Researcher: The target is an SMI1/KNR4 family protein from Polyangia, possibly one domain of it.

Target sequence: MAKNRIYAACEAMDDDFNFFRGGPPGAAAIAALEAELGRPLPPGHRELVAAAGCVAVVANDKVWPAPQAYEIRPRWQMIRGLELFGVAPSGHPLELAGKRAELVELTEDEDLIPLGKVIGVNRWLCADVDGDVQWWEQDEGAFVDGVVEAVEEFLDQLAKDKQKIKKEGVQRS

Starting minibinder: NFIDLDWLFNRYGLKYAEYREAGDEEGMEKVLEVLREFASPEEVEYFLENVPELAERKRAYYAAFQ

Predicted starting complex, target first:
């Protein structure tokens, strides 16, 4: 059986990134979460939760230049990583159930399931009642093909952006 | 708002606290220069009043993975 693609994409990020993992939950804990949500986690995401509980990929400070008064930093440099929510102890920052109220406040939509969030900006990966996956940012959603595709594309672009920063230093956008 | 100001304050709360403990005034001022790009003077004042709490939120975040 192939490795979980999301886990593999996170693990493949180089040493410019820290890969934080929860722990794999038992099947009962996943079932309890899905029962609380009233529907299953999307494909790909459920498998990530089964493998790791929850994860975060975070750019480390070595790839970020020290703040200086006269340097212009592109807004996308505040994009530092990705959190993927799931099963975790109560109060854990990546516990999916604990994120619902925050997402409802942001979106005014009680039926969105928070799957993840971009670190540094208010951009969330969500699933709607039909199981369709979207990036949600600035009062709009943008549908994607699925969780695996969204995460792979995001991490690929994040790695490219950080490599550009390392090669060229801090640049104007 | 596009920038996650809560995240920004937690991150730089920790850095500011570390600079303050080291006596690094230049580092502390560089933190404030970054914050002023995204936060109002009133929000920066809130930051300065709450550095220990903000730093602790950031430490707790990482501790959750241990």

Every structure and binding outcome discussed here is computed rather than measured.

The first mutation is Arg11Tyr, in the binder's first helix. Arg11 forms a salt bridge with target Asp61 but lies near target Arg80. What happens?

Modeller: Computed binding goes up, and this mutant becomes the baseline. Tyr11 packs against target Asp61 and Ala66, while binder Tyr12 gains a hydrogen bond to the backbone of target Pro67. Relieving repulsion from Arg80 probably outweighs losing the salt bridge.

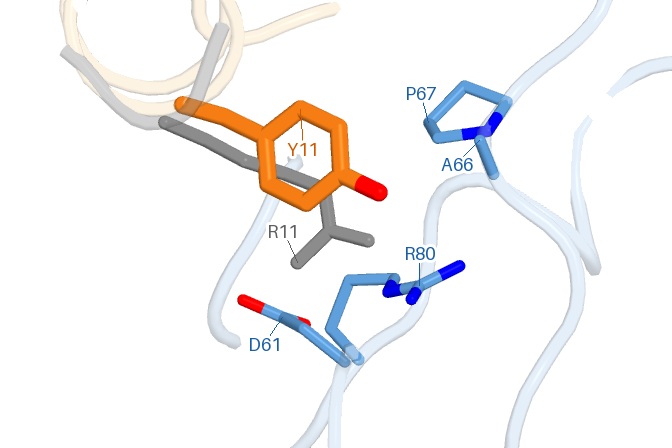
Arg11Tyr near target Asp61 and Arg80, with the old side chain gray, the new one orange and target residues blue. Dashes in these pictures mark polar contacts in a single prediction; the text goes by what most predictions agree on, which may be fewer bonds.

Researcher: What about Leu8Lys, in the same helix? Leu8 only grazes target Met78.

Modeller: The mutant is far less likely to bind, by the model, and has no reliable pose. A charge may be poorly tolerated beside that nonpolar methionine.

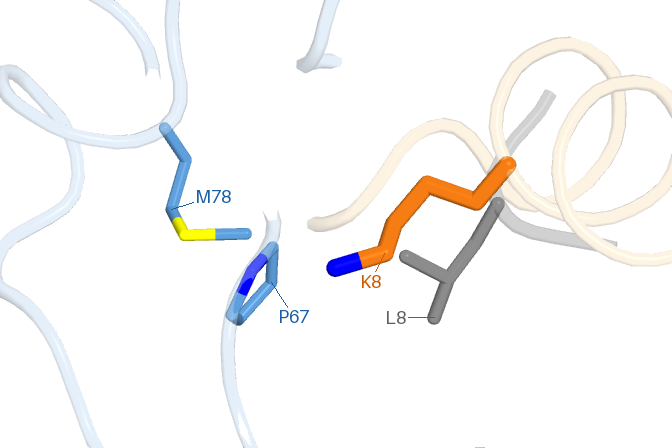
Leu8Lys beside target Pro67 and Met78.

Researcher: In the third helix, binder Tyr61 hydrogen-bonds to target Glu83 and packs against it and Pro93. How does Tyr61Asp fare?

Modeller: Predicted binding is much weaker. The aspartate makes no lasting contact. It is probably too short to replace the ring, and Glu83 would repel it.

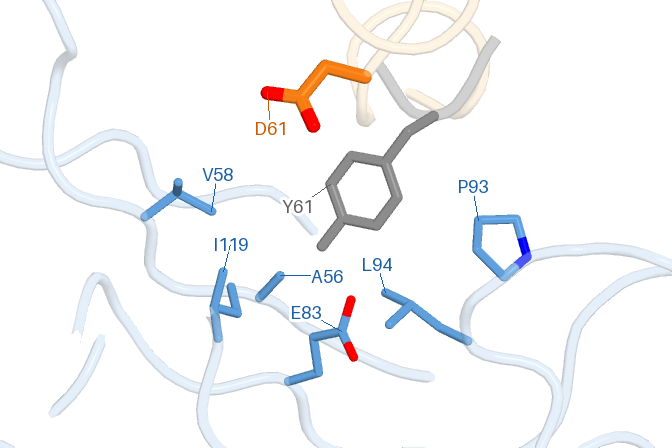
Tyr61Asp with target Glu83, Pro93 and their neighbours.

Researcher: Next is Asp4Gln/Trp7Phe. Asp4, in the binder's opening loop, pairs with target Lys117, makes a backbone hydrogen bond with Gly120 and packs along residues 120 to 122. Trp7, in the first helix, rests on target Arg80, Ile119 and Gly120.

Modeller: The pair is expected to reduce affinity sharply, and the model cannot place the binder with confidence. Glutamine cannot form the salt bridge, though the smaller ring at position 7 may also matter.

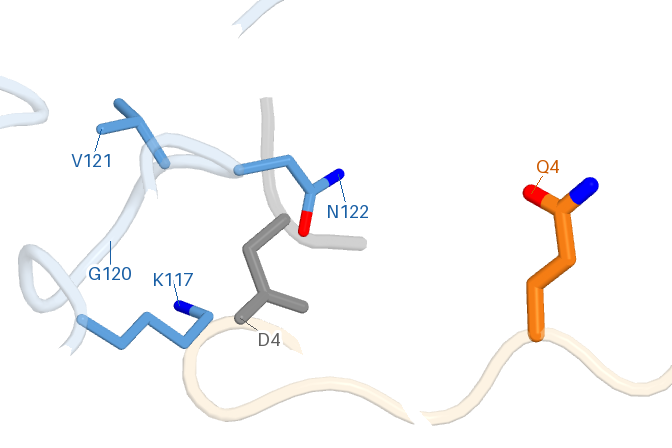
Asp4Gln, overlaid on the baseline pose, by target Lys117 and Gly120 to Asn122.

Researcher: And Asp4Ser/Glu37Ala? Asp4 has those same contacts, and Glu37, in the second helix, lies against target Ala69 and Tyr70.

Modeller: This is a far poorer predicted binder. Ser4 keeps the backbone bond but loses Lys117, and Ala37 only brushes target Gln68 and Glu71. The missing salt bridge is a plausible cause, but the two mutations cannot be separated.

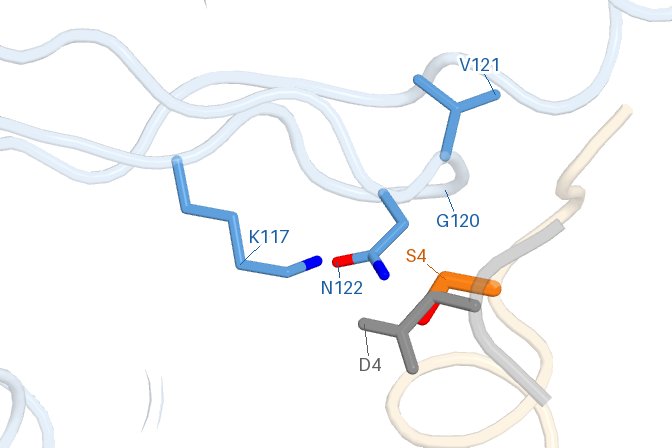
Asp4Ser among target Lys117, Gly120, Val121 and Asn122.

Researcher: Phe2Met/Phe65Tyr changes both ends of the binder. Phe2 touches target Arg75, Val121 and Glu137, with a backbone bond to Asn122. Phe65 sits against target Phe20, Arg21, His92 and Leu94.

Modeller: Computed binding goes down steeply. Met2 keeps the backbone bond but leaves Arg75 and Val121. Tyr65 gains a hydrogen bond to target Glu83, while binder Tyr61 stops packing there. The tyrosines may compete, though either mutation could be responsible.

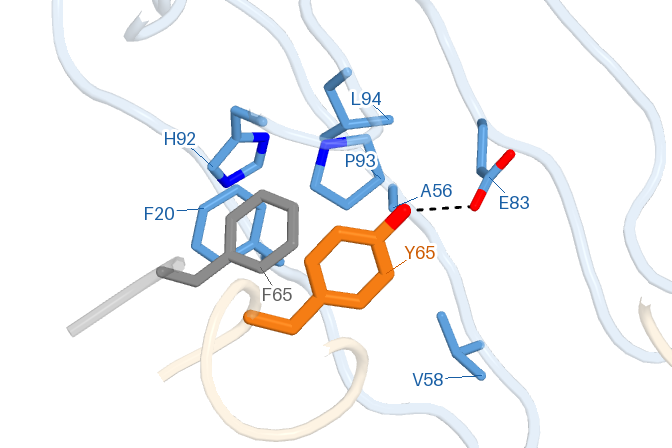
Phe65Tyr near target Phe20, Glu83, His92 and Leu94.

Researcher: What of Phe2Leu/Asp4Phe, replacing the two loop residues that bond to the backbone of target Asn122 and Gly120?

Modeller: Predicted binding is far weaker, with no dependable pose. A bulky ring at position 4 cannot pair with target Lys117 and may crowd the loop. The share due to Leu2 is unknown.

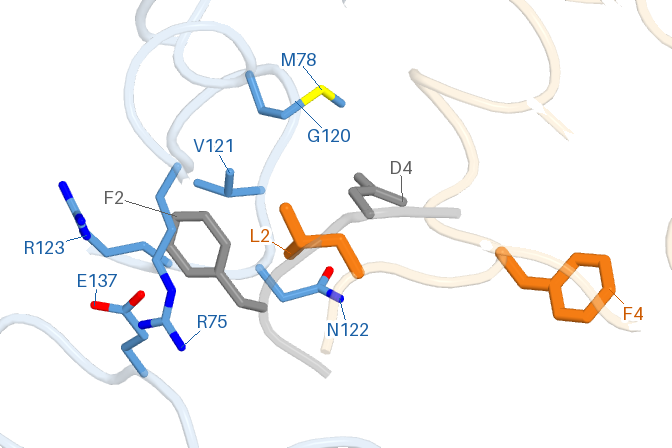
Phe2Leu/Asp4Phe, overlaid on the baseline pose, near target Arg75 and Gly120 to Arg123.

Researcher: Now Trp7Asp/Phe65Leu. Trp7 still lies on target Arg80, Ile119 and Gly120, and Phe65 on the patch around Phe20 and Leu94.

Modeller: This mutant is a better predicted binder and becomes the baseline. The pose shifts, with Asp7 forming a salt bridge to target Arg80 and a hydrogen bond to the Gly120 backbone. Leu65 retains Phe20 and Leu94. An acid plausibly suits the basic surface near position 7, though neither mutation is tested alone.

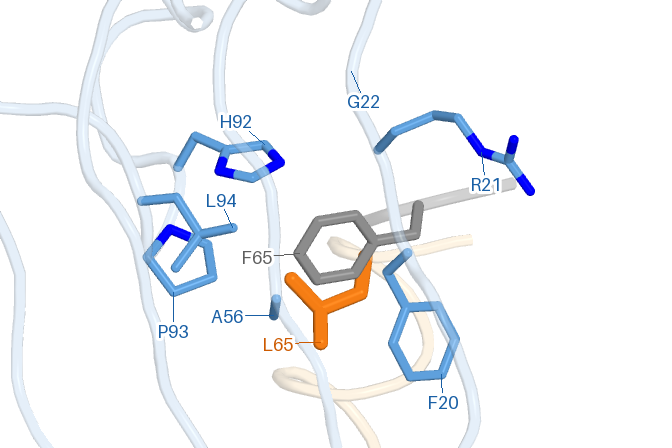
Phe65Leu beside target Phe20, His92 and Leu94.

Researcher: How about Leu8Arg? Leu8 still has only slight contact with target Met78.

Modeller: By the model, it is much less likely to bind. Arg8 packs on target Met78 and Gly120 but approaches Arg75. The pose moves, and binder residues 1 and 2 lose their hydrogen bonds to target Asn122. As with lysine, positive charge seems unwelcome here.

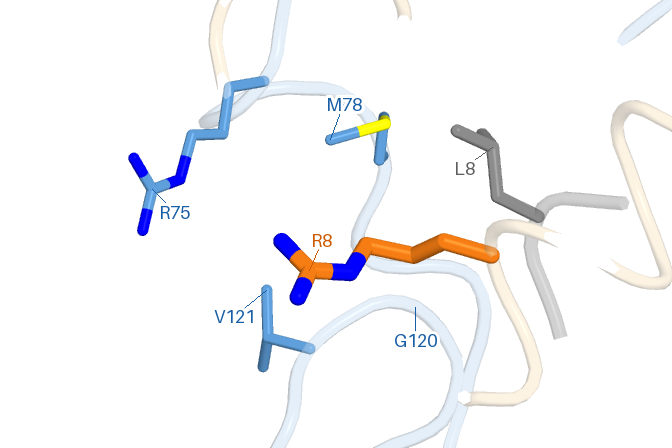
Leu8Arg near target Arg75, Met78 and Gly120.

Researcher: Then Phe38Met/Tyr61Leu. Phe38, in the second helix, packs on target Met78, and Tyr61 holds Glu83 and Pro93.

Modeller: Computed binding drops a long way. In a shifted pose, Met38 has no stable contact and Leu61 keeps only Pro93. Losing the Glu83 hydrogen bond fits the Tyr61Asp result, although losing Phe38 may contribute.

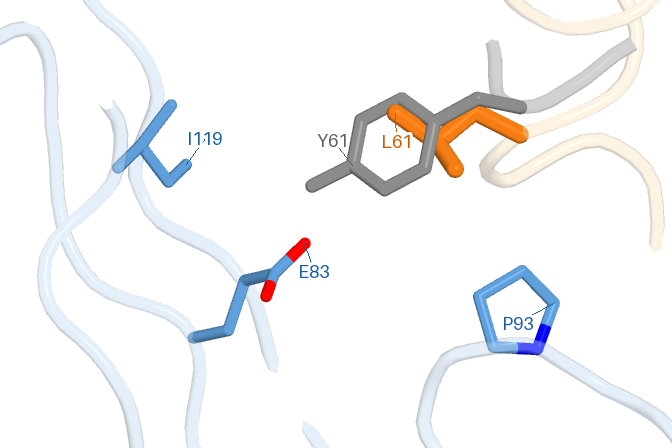
Tyr61Leu with target Glu83, Pro93 and Ile119.

Researcher: What does Glu37Gln/Leu65Asp do? Glu37 now has no consistent target contact, while Leu65 touches target Phe20 and Leu94.

Modeller: It is expected to reduce affinity greatly, and no trustworthy pose emerges. Placing a charge against that hydrophobic patch is the likelier cause.

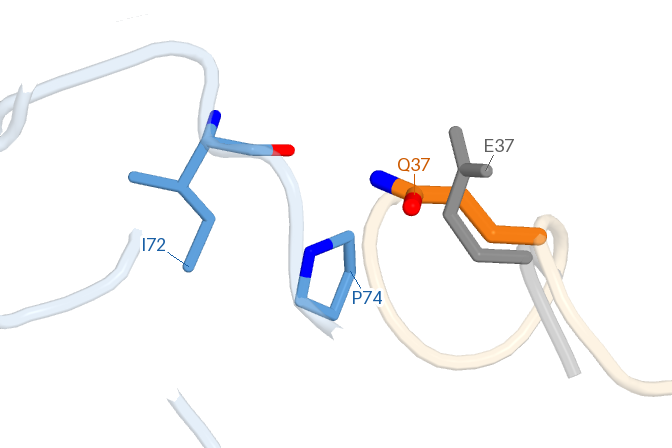
Glu37Gln, overlaid on the baseline pose, near target Ile72 and Pro74.

Researcher: And Tyr19Ser, in the first helix? Tyr19 just skims target Pro67.

Modeller: Predicted binding is about the same, so the baseline stays. Ser19 makes no persistent contact, which suggests the ring adds little to the interface.

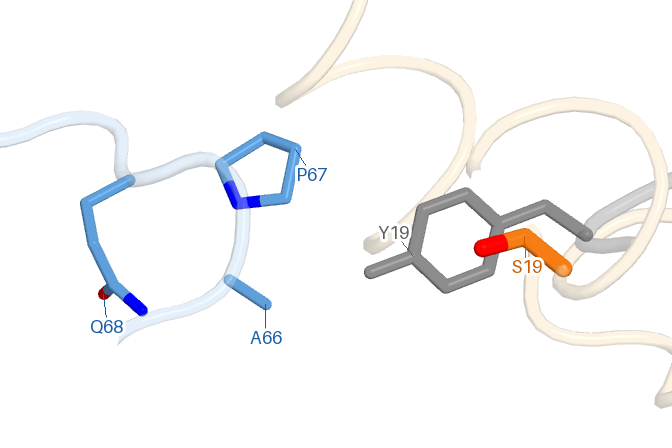
Tyr19Ser near target Ala66, Pro67 and Gln68.

Researcher: Consider Ile3Val/Asp4Glu. Ile3 packs on target Met78 and its backbone bonds to Asn122. Asp4 still engages Lys117 and Gly120.

Modeller: The result is a much poorer predicted binder. Val3 keeps Met78, but Glu4 loses both partners, and the loop's hydrogen bonds to Asn122 disappear. Length may matter as well as charge at position 4, though Val3 could share the blame.

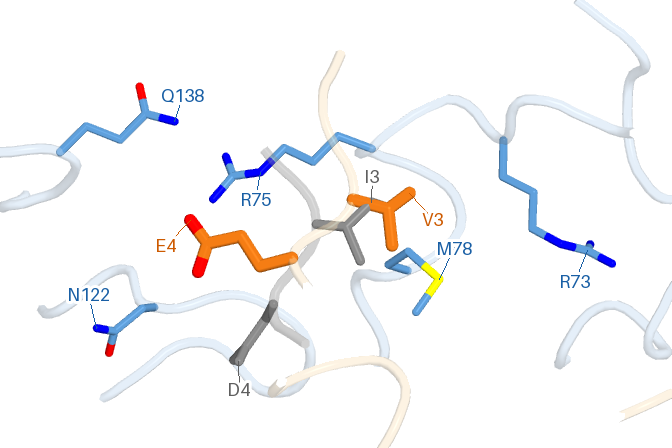
Ile3Val/Asp4Glu, with the baseline binder overlaid on the mutant's pose, near target Arg75, Met78 and Asn122.

Researcher: What about Phe2Asn/Val34Tyr? Phe2 packs on target Arg75, Val121, Glu137 and Gln138. Val34, in the second helix, has no regular partner.

Modeller: Computed binding hardly changes, and the baseline is kept. Asn2 preserves the backbone bond to target Asn122 and adds a hydrogen bond to Glu137, while Tyr34 lightly touches Pro67, Gln68 and Met78. These contacts may offset the lost ring.

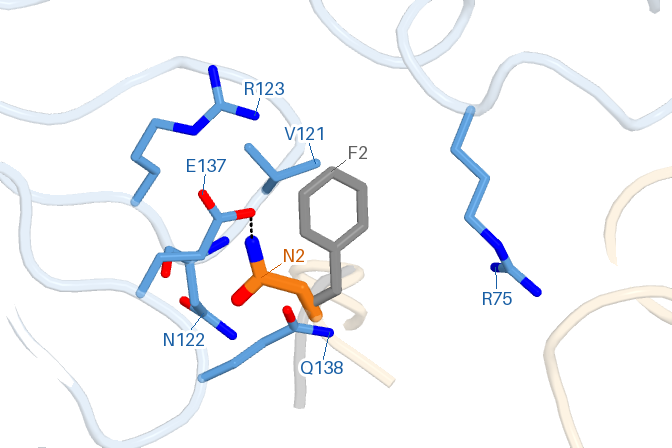
Phe2Asn with target Arg75, Asn122, Glu137 and Gln138.

Researcher: Lys58Glu/Tyr62Arg changes the third helix. Binder Lys58 sits near the like charge of target Arg80, and Tyr62 makes faint contact with target Val58.

Modeller: The pair is expected to enhance affinity and becomes the baseline. Glu58 forms a salt bridge with target Arg80, and Arg62 forms one with target Asp61, although it also lies near Arg80. Binder Asp7 switches from Arg80 to Lys117. Better charge matching probably explains the gain, but neither mutation can be credited alone.

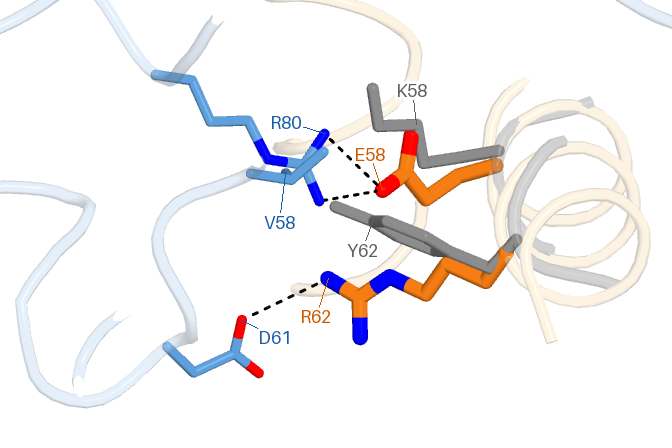
Lys58Glu/Tyr62Arg with target Val58, Asp61 and Arg80.

Researcher: And Asp7Leu/Leu65Phe? Asp7 engages target Lys117 and the Gly120 backbone, and Leu65 rests on Phe20 and Leu94.

Modeller: Predicted binding is much weaker. Leu7 trades those polar bonds for packing on target Trp64 and Ile119, while Phe65 adds Ala56 and His92. Since earlier baselines accommodate Phe65, I suspect the loss of Asp7.

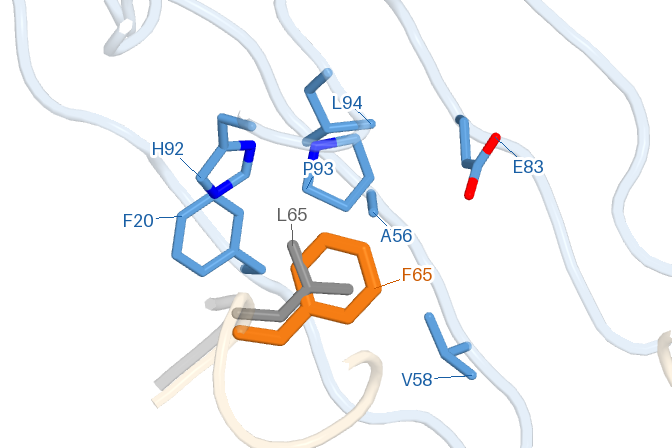
Leu65Phe among target Phe20, Ala56, His92 and Leu94.

Researcher: Which design is best overall?

Modeller: The one carrying Trp7Asp/Arg11Tyr/Lys58Glu/Tyr62Arg/Phe65Leu. It is a far better predicted binder than the starting design, and its modelled interface is confident.

Final sequence: NFIDLDDLFNYYGLKYAEYREAGDEEGMEKVLEVLREFASPEEVEYFLENVPELAERERAYRAALQ

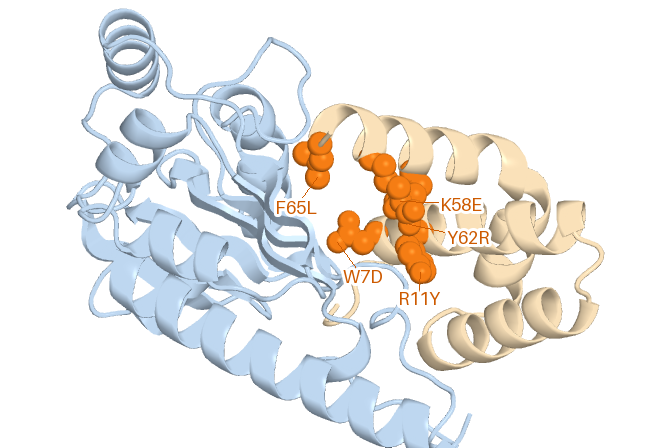
The final complex, with the target pale blue, the binder pale orange and the side chains that differ from the start as orange spheres.

Researcher: What does this target want from a binder?

Modeller: The predictions favor an opening loop that bonds to target Gly120 and Asn122, with aspartates at binder positions 4 and 7 facing Lys117. Around target Asp61 and Arg80, they favor tyrosine at binder position 11, glutamate at 58 and arginine at 62. Binder Tyr61 suits target Glu83 and Pro93, while nonpolar binder residues cover target Met78 from positions 3, 8 and 38, and Phe20 and Leu94 from position 65.

They disfavor positive charge at binder position 8, losing Tyr61, replacing Asp4 even with glutamate, and a polar group at 65, though those last two lessons rest only on paired mutations.